Q: The target is an antibiotic biosynthesis monooxygenase family protein from Pseudovibrio: MTKQALEVVEFKLKEGANRDAFMAAAHKTEAFVRGLDGFVNRTLSCSADNTWLDVVEWRDMAAAKEAGKKFMASEHVVEFCSFIDMDSTRMQHLSTHMKM

The starting nanobody, numbered sequentially along its chain, is: EVQLVESGGGVVQPGGSLRLSCAASGSISSINIAAWYRQAPGKQRELVALIMRAGHKLSADSVKGRFTISRVNAKDTVYLQMNSLRPEDTALYYCYMFLLGFDSVSSYWGQGTLVTVSS

Predicted structure:
């Protein structure tokens, strides 16, 4: 059986970014992301030190890779990306071995 | 080694125009996001305009209608057309390129090109 893929993206917002405006931009991506083939779940979280984690579960690694291409090509994500301090961005994909 | 080289800066009167260019030297993979930033004396570096690989773009409110970012498809070159320049546009302008692989992130900054708008 193919293991689910977990996509983890860590980032900070640009200096002076409005958090409510960023969340509004993030919400505009919801229908688009939910409609991508292989989408399972998404959790966007923020730590006490203003580090954001965007965690998306995909059916498998192939679905995650294809979704990433479509995300970066989408008009729905340009505003979302404009809030992010891109130098702070870290991304990895993990194979899910256990989920309770 | 990848270096971004900006050009096209200079001194111009208010209302004038300039076109900035940014080219990558060296071999890089496809660029996902290209952008222009600027930093005026005593101010924070700010995003001026951003363009995605697919051509979607966004400009800062302060430059909307006056500045246009563009790129040539499948090329390592990005442009900023600056029209109706104002003294407050005086700044050091930086090119930025962001490459997102599946498990990799690479970002590159240029050295900057100075734009001075003075009467």
């Amino acid at each position: 059986m193919t293991k689910q893929a977990l996509e983890v993206v860590e980032f900070k917002l640009k200096e002076g970014a409005n958090r409510d405006a960023f969340m509004a931009a993030a919400h505009k991506t919801e229908a688009f992301v939910r409609g991508l083939d292989g989408f399972v779940n998404r959790t966007l979280s923020c730590s006490a030190d203003n580090t954001w984690l965007d965690v998306v579960e995909w059916r498998d690694m192939a679905a995650a890779k294809e979704a990433g291409k479509k995300f970066m090509a989408s008009e729905h994500v340009v505003e979302f990306c404009s809030f992010i301090d891109m130098d702070s961005t870290r991304m990895q994909h993990l194979s899910t071995h256990m989920k309770m | 080694e990848v270096q971004l080289v900006e050009s096209g800066g200079g001194v111009v009167q208010p209302g004038g125009s300039l076109r900035l260019s940014c080219a990558a030297s060296g071999s890089i993979s496809s660029i996902n996001i290209a952008a222009w930033y600027r930093q005026a004396p005593g101010k924070q570096r700010e995003l001026v305009a951003l363009i995605m690989r697919a051509g979607h773009k966004l400009s800062a409110d302060s430059v909307k209608g006056r500045f246009t970012i563009s790129r040539v498809n499948a090329k390592d070159t990005v442009y900023l057309q600056m029209n109706s320049l104002r003294p407050e546009d005086t700044a050091l302008y930086y090119c930025y390129m962001f490459l997102l692989g599946f498990d990799s992130v690479s970002s590159y900054w240029g050295q900057g090109t100075l734009v001075t708008v003075s009467s």

A: All structures and binding outcomes here are computed, and none rests on a measurement.

Q: What does Lys57Ser do in the binder's CDR2?

A: It is predicted to weaken binding greatly. Lys57 only grazes the target's Val78, yet with serine there is no reliable model of the complex. So faint a contact does not explain the loss.

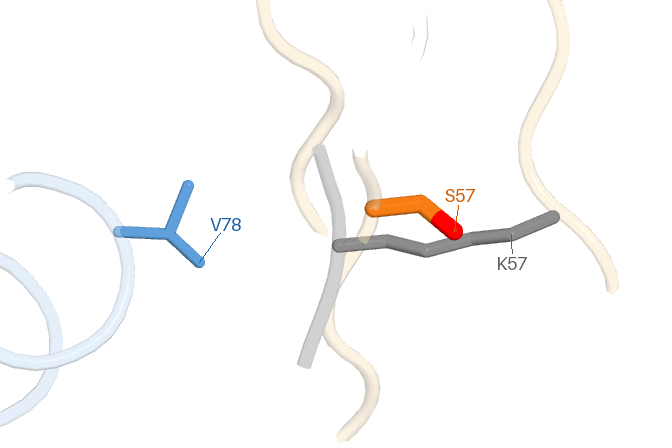
Lys57Ser is shown near target Val78, with the old side chain gray, the new one orange and the target blue. In every panel, a dashed line is a polar contact in that particular model; only those that persist from model to model count as bonds in the text.

Q: And Leu58Phe/Tyr96Trp, in CDR2 and CDR3?

A: Predicted binding is essentially unchanged, so the starting sequence remains the working design. Leu58 rests against target Glu79 and Ser82, while phenylalanine keeps only Ser82. Tryptophan, like Tyr96, lies against target Met86 and hydrogen-bonds to Asp87, plausibly because both offer a ring with a donor group.

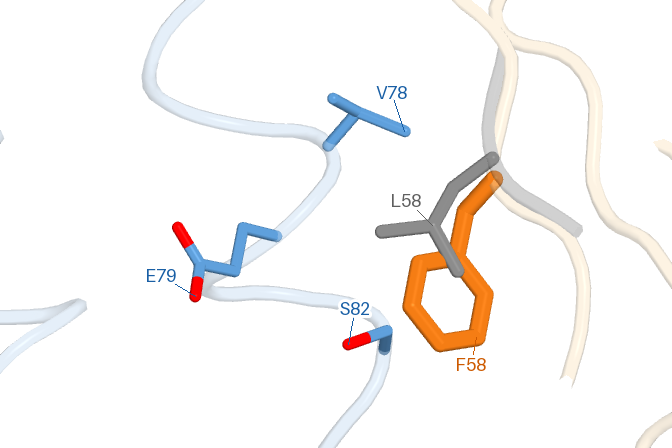
Leu58Phe is shown with target Val78, Glu79 and Ser82.

Q: How does Met52Ile/Val105Leu fare?

A: It is far inferior by the score, with no dependable bound arrangement. Met52 in CDR2 lies against the target's helical Met72 and Val78, while Val105 in CDR3 just brushes Thr89 and Met91. Branched isoleucine may fit less well than flexible methionine, but either substitution could be responsible.

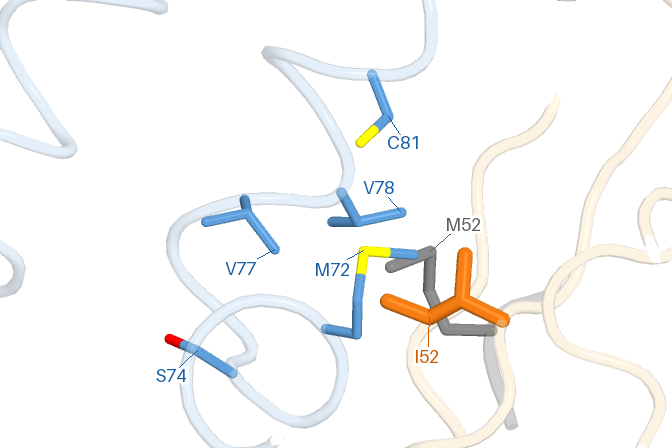
Met52Ile is overlaid on the earlier pose, with target Met72, Ser74, Val77, Val78 and Cys81.

Q: What about Phe102Asn/Asp103Ser in CDR3?

A: Predicted binding is sharply reduced, and the complex cannot be modelled with confidence. In the working design, Phe102 nestles among target Met61, Ala64, Lys65 and His93, and its backbone hydrogen-bonds to His93. Asp103 bonds to that histidine's backbone and side chain. The smaller replacements probably cannot hold this junction of helix and strand.

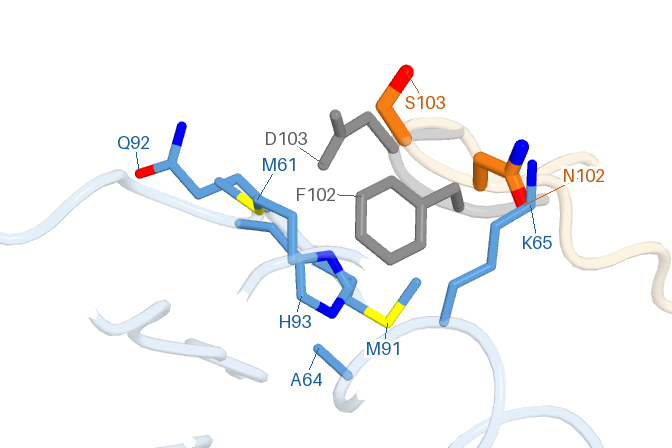
Phe102Asn/Asp103Ser is overlaid on the earlier pose, with target Met61, Ala64, Lys65 and Met91 to His93.

Q: What follows from Leu58Ser/Leu100Met?

A: The pair is predicted to weaken binding. Ser58 gives up the contacts with target Glu79 and Ser82. In CDR3, Leu100 spans target Met72 and Met91, whereas methionine keeps only Met91. The binder's Ile33, Tyr37 and Phe98 also lose contacts, suggesting a generally looser fit.

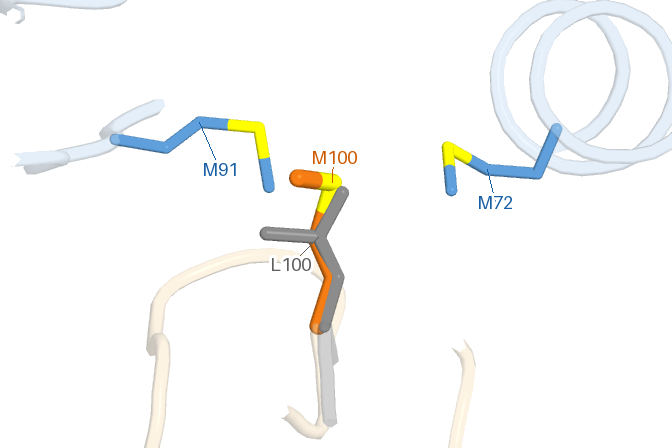
Leu100Met is shown with target Met72 and Met91.

Q: And Phe102Val alone?

A: This step is far inferior by the score, and no trustworthy pose emerges. Valine is hydrophobic but presumably too short to fill the space between target Met61, Ala64, Lys65 and His93. Changing this residue is enough to undo the modelled interface.

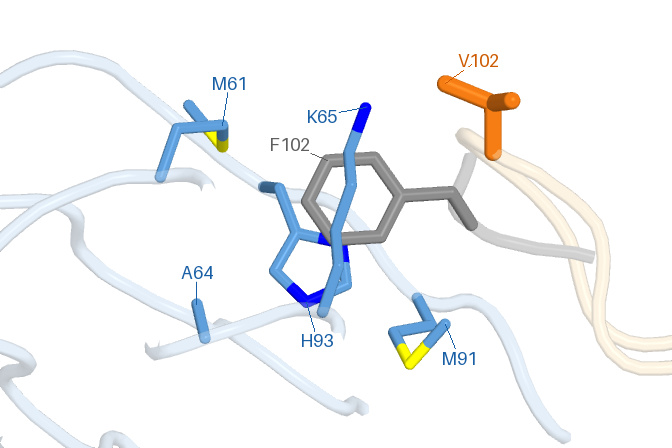
Phe102Val is shown with target Met61, Ala64, Lys65, Met91 and His93.

Q: What happens with Gly101Glu, next door?

A: Predicted binding is improved, and this becomes the working design. Both residues merely skim target Met91. The binder's His56 trades target Ser74 for Val78, while hydrogen bonds from Tyr96 to target Asp87 and from Asp103 to the His93 backbone disappear. These contacts leave the gain unexplained.

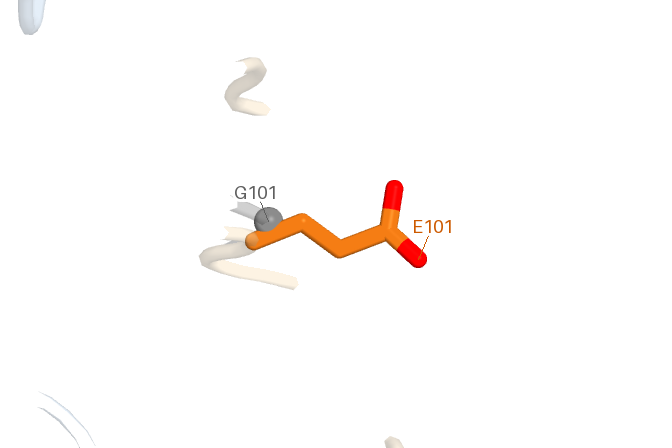
Gly101Glu is shown, with no target residue near enough to draw.

Q: How about Ala34Met/Val105Thr?

A: Together they are predicted to strengthen binding, and both are kept. Position 34 in CDR1 has no lasting target contact either way. Threonine resembles valine in shape but adds a hydroxyl, and Thr105 now sits against target Thr89 and hydrogen-bonds to its backbone. The bonds lost in the previous step return, and framework Gln44 bonds to target Glu15. Threonine suits an exposed strand edge, though Met34 may contribute indirectly.

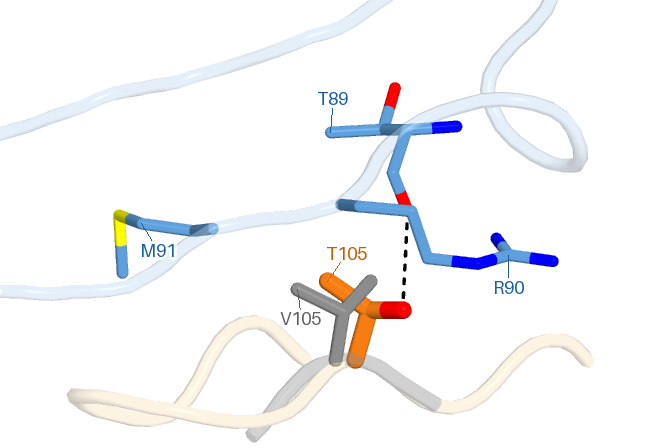
Val105Thr is shown with target Thr89, Arg90 and Met91.

Q: What does Phe102Ala do?

A: It is predicted to weaken binding severely. Alanine loses the ring's packing and only brushes target Met91 and His93. The binder's Asp103 gains a salt bridge to target Lys65 but loses its bond to the His93 backbone, and the Tyr96 bond to Asp87 goes too. The new charge pair apparently cannot replace the ring.

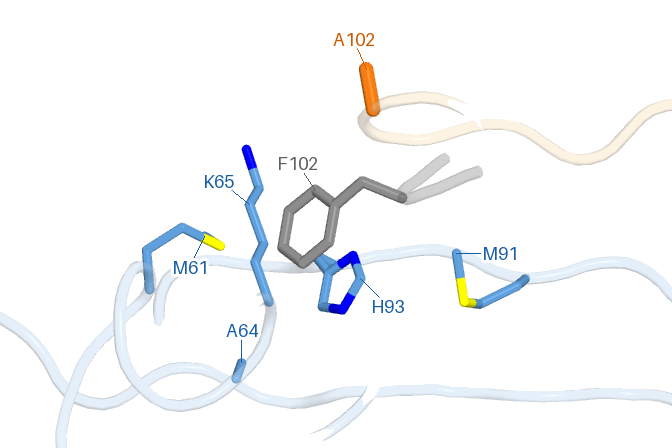
Phe102Ala is shown with target Met61, Ala64, Lys65, Met91 and His93.

Q: And Leu100Pro/Ser107Gly, both in CDR3?

A: By the score it is far inferior, with no credible complex. It removes the leucine against target Met72 and Met91 and the serine that hydrogen-bonds to Asp87. Proline restricts a backbone and glycine loosens it, so the loop's shape may also suffer.

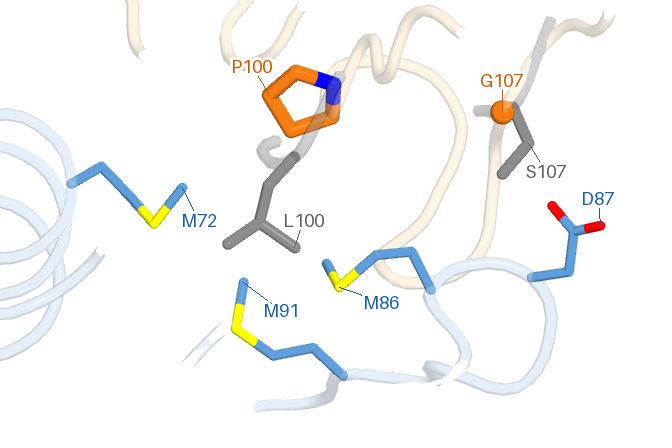
Leu100Pro/Ser107Gly is overlaid on the earlier pose, with target Met72, Met86, Asp87 and Met91.

Q: What comes of Asn32Asp/Glu101Gly?

A: This step is superior by the score and gives the new working design. Asp32 in CDR1 leans on target Met72 as asparagine does, the restored Gly101 still skims Met91, and the binder's Leu50 picks up target Ser82. The cause is unclear, but Glu101 is evidently dispensable in this background.

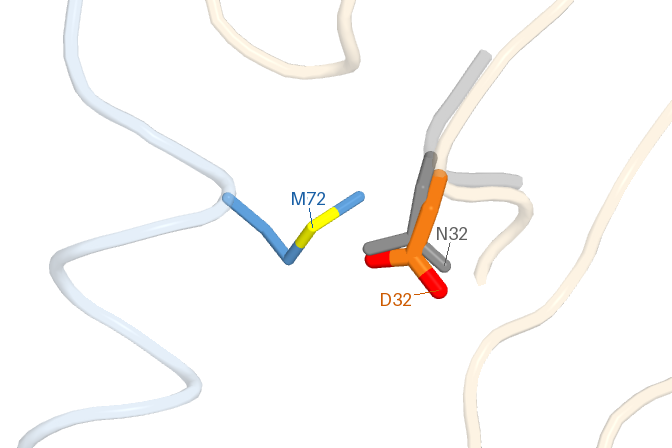
Asn32Asp is shown with target Met72.

Q: What about Asp103Leu/Thr105Ala?

A: Predicted binding is greatly reduced, and the binder has no convincing placement. Asp103 and Thr105 hydrogen-bond to the target's strand backbone at His93 and Thr89, respectively. Neither new side chain can make such bonds, a likely reason for the loss.

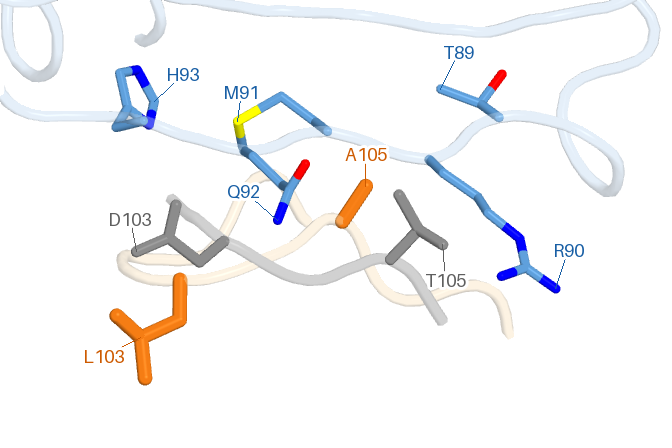
Asp103Leu/Thr105Ala is shown with target Thr89 to His93.

Q: How does Tyr96Trp/Phe102Tyr compare?

A: It is inferior by the score. Trp96 again preserves the contacts with target Met86 and Asp87. Tyr102 keeps Lys65 and His93 and hydrogen-bonds to the Met61 backbone, but no longer packs against Met61 or Ala64. The binder's Leu50 and Phe98 also lose contacts. Since Trp96 is tolerated in an earlier pair, the added hydroxyl is the likelier cause, though it is not isolated.

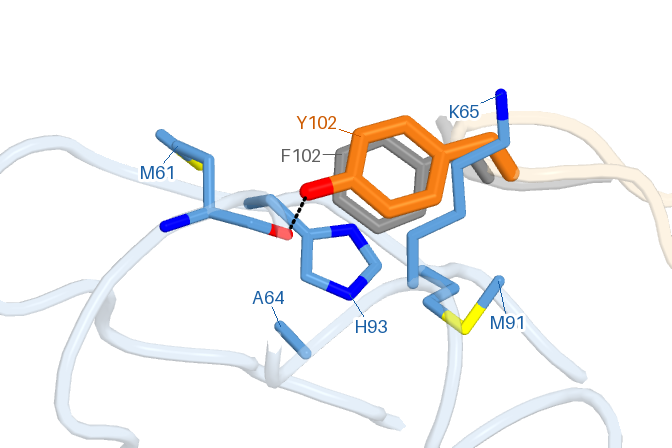
Phe102Tyr is shown with target Met61, Ala64, Lys65, Met91 and His93.

Q: And Phe102Ser/Asp103Thr?

A: These are predicted to weaken binding by a wide margin. Ser102 retains the backbone bond to target His93 but none of the ring's packing. Thr103 loses the His93 bond and only grazes Met91. Backbone pairing at 102 seems insufficient by itself.

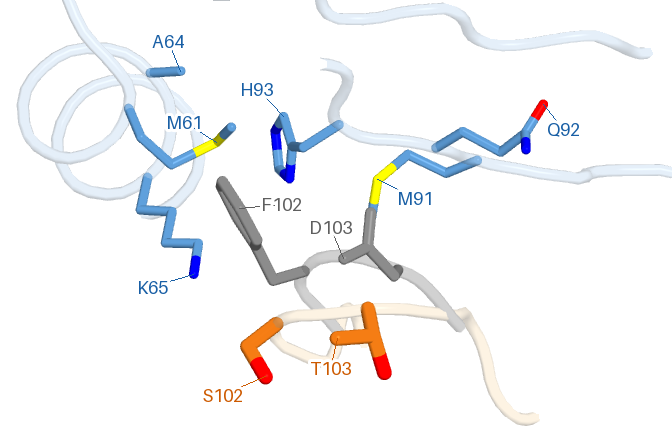
Phe102Ser/Asp103Thr is shown with target Met61, Ala64, Lys65 and Met91 to His93.

Q: What does Asp103Asn do alone?

A: Predicted binding stays about level, and the working design keeps aspartate. Asparagine makes the same hydrogen bond to the target's His93 backbone, suggesting that shape and polarity matter more here than charge.

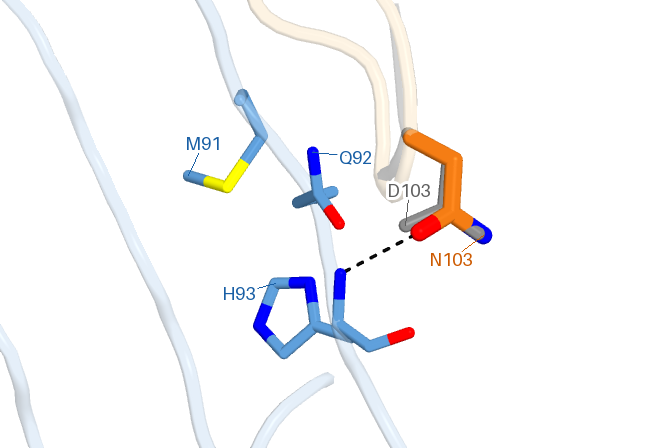
Asp103Asn is shown with target Met91, Gln92 and His93.

Q: And Leu99Glu/Asp103Asn?

A: Predicted binding is improved, and both are carried forward. Asn103 keeps the His93 bond, while CDR3 position 99 has no persistent target contact before or after. The binder's Thr105 gains target Arg90, Met52 shifts from Met72 to Val77, and Leu50 leaves Ser82. Because Asp103Asn alone is neutral, Glu99 appears to make the difference, probably indirectly and perhaps only alongside Asn103.

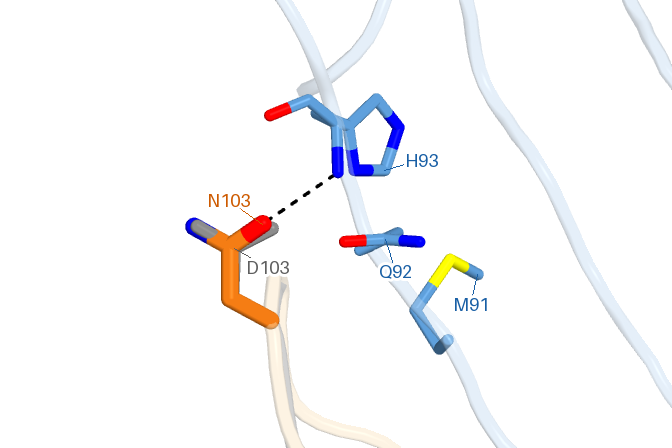
Asp103Asn is shown with target Met91, Gln92 and His93.

Q: Which design is best overall?

A: The one carrying Asn32Asp/Ala34Met/Leu99Glu/Asp103Asn/Val105Thr, which has a confidently modelled interface and is far superior to the start by the score: EVQLVESGGGVVQPGGSLRLSCAASGSISSIDIMAWYRQAPGKQRELVALIMRAGHKLSADSVKGRFTISRVNAKDTVYLQMNSLRPEDTALYYCYMFELGFNSTSSYWGQGTLVTVSS

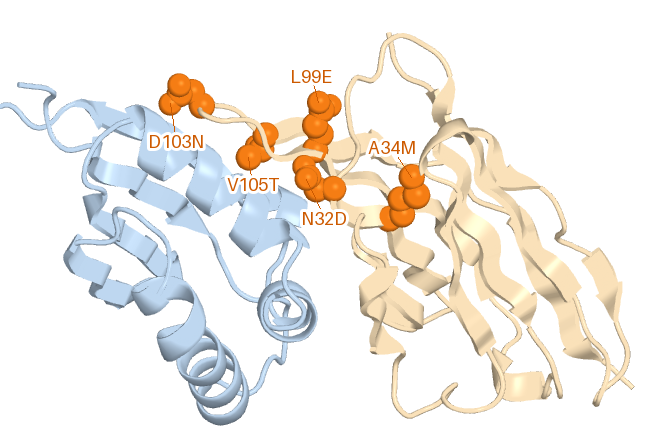
The final complex shows the target pale blue, the binder pale orange and the substituted side chains as orange spheres.

Q: What does this target want from a binder?

A: The predictions favor phenylalanine at binder position 102, among target Met61, Ala64, Lys65 and His93. Along the target's strand they favor polar partners for the backbone: aspartate or asparagine at 103 for His93, and threonine at 105 for Thr89.

The best design also holds Leu100 against target Met72 and Met91, Phe98 and Tyr96 against Met86, and hydrogen bonds from Tyr96, Ser107 and Trp109 to Asp87. In CDR2, Met52, His56 and Leu58 cover the target from Ala73 to Ser82. These roles rest on modelled contacts or paired substitutions, so they are less certain.

The predictions argue against shrinking Phe102 and, more tentatively, against giving it a hydroxyl, making both 103 and 105 nonpolar, or replacing Leu100. Residues with little contact also need care, since serine at 57 is predicted to be very costly while glutamate at 99 appears to help.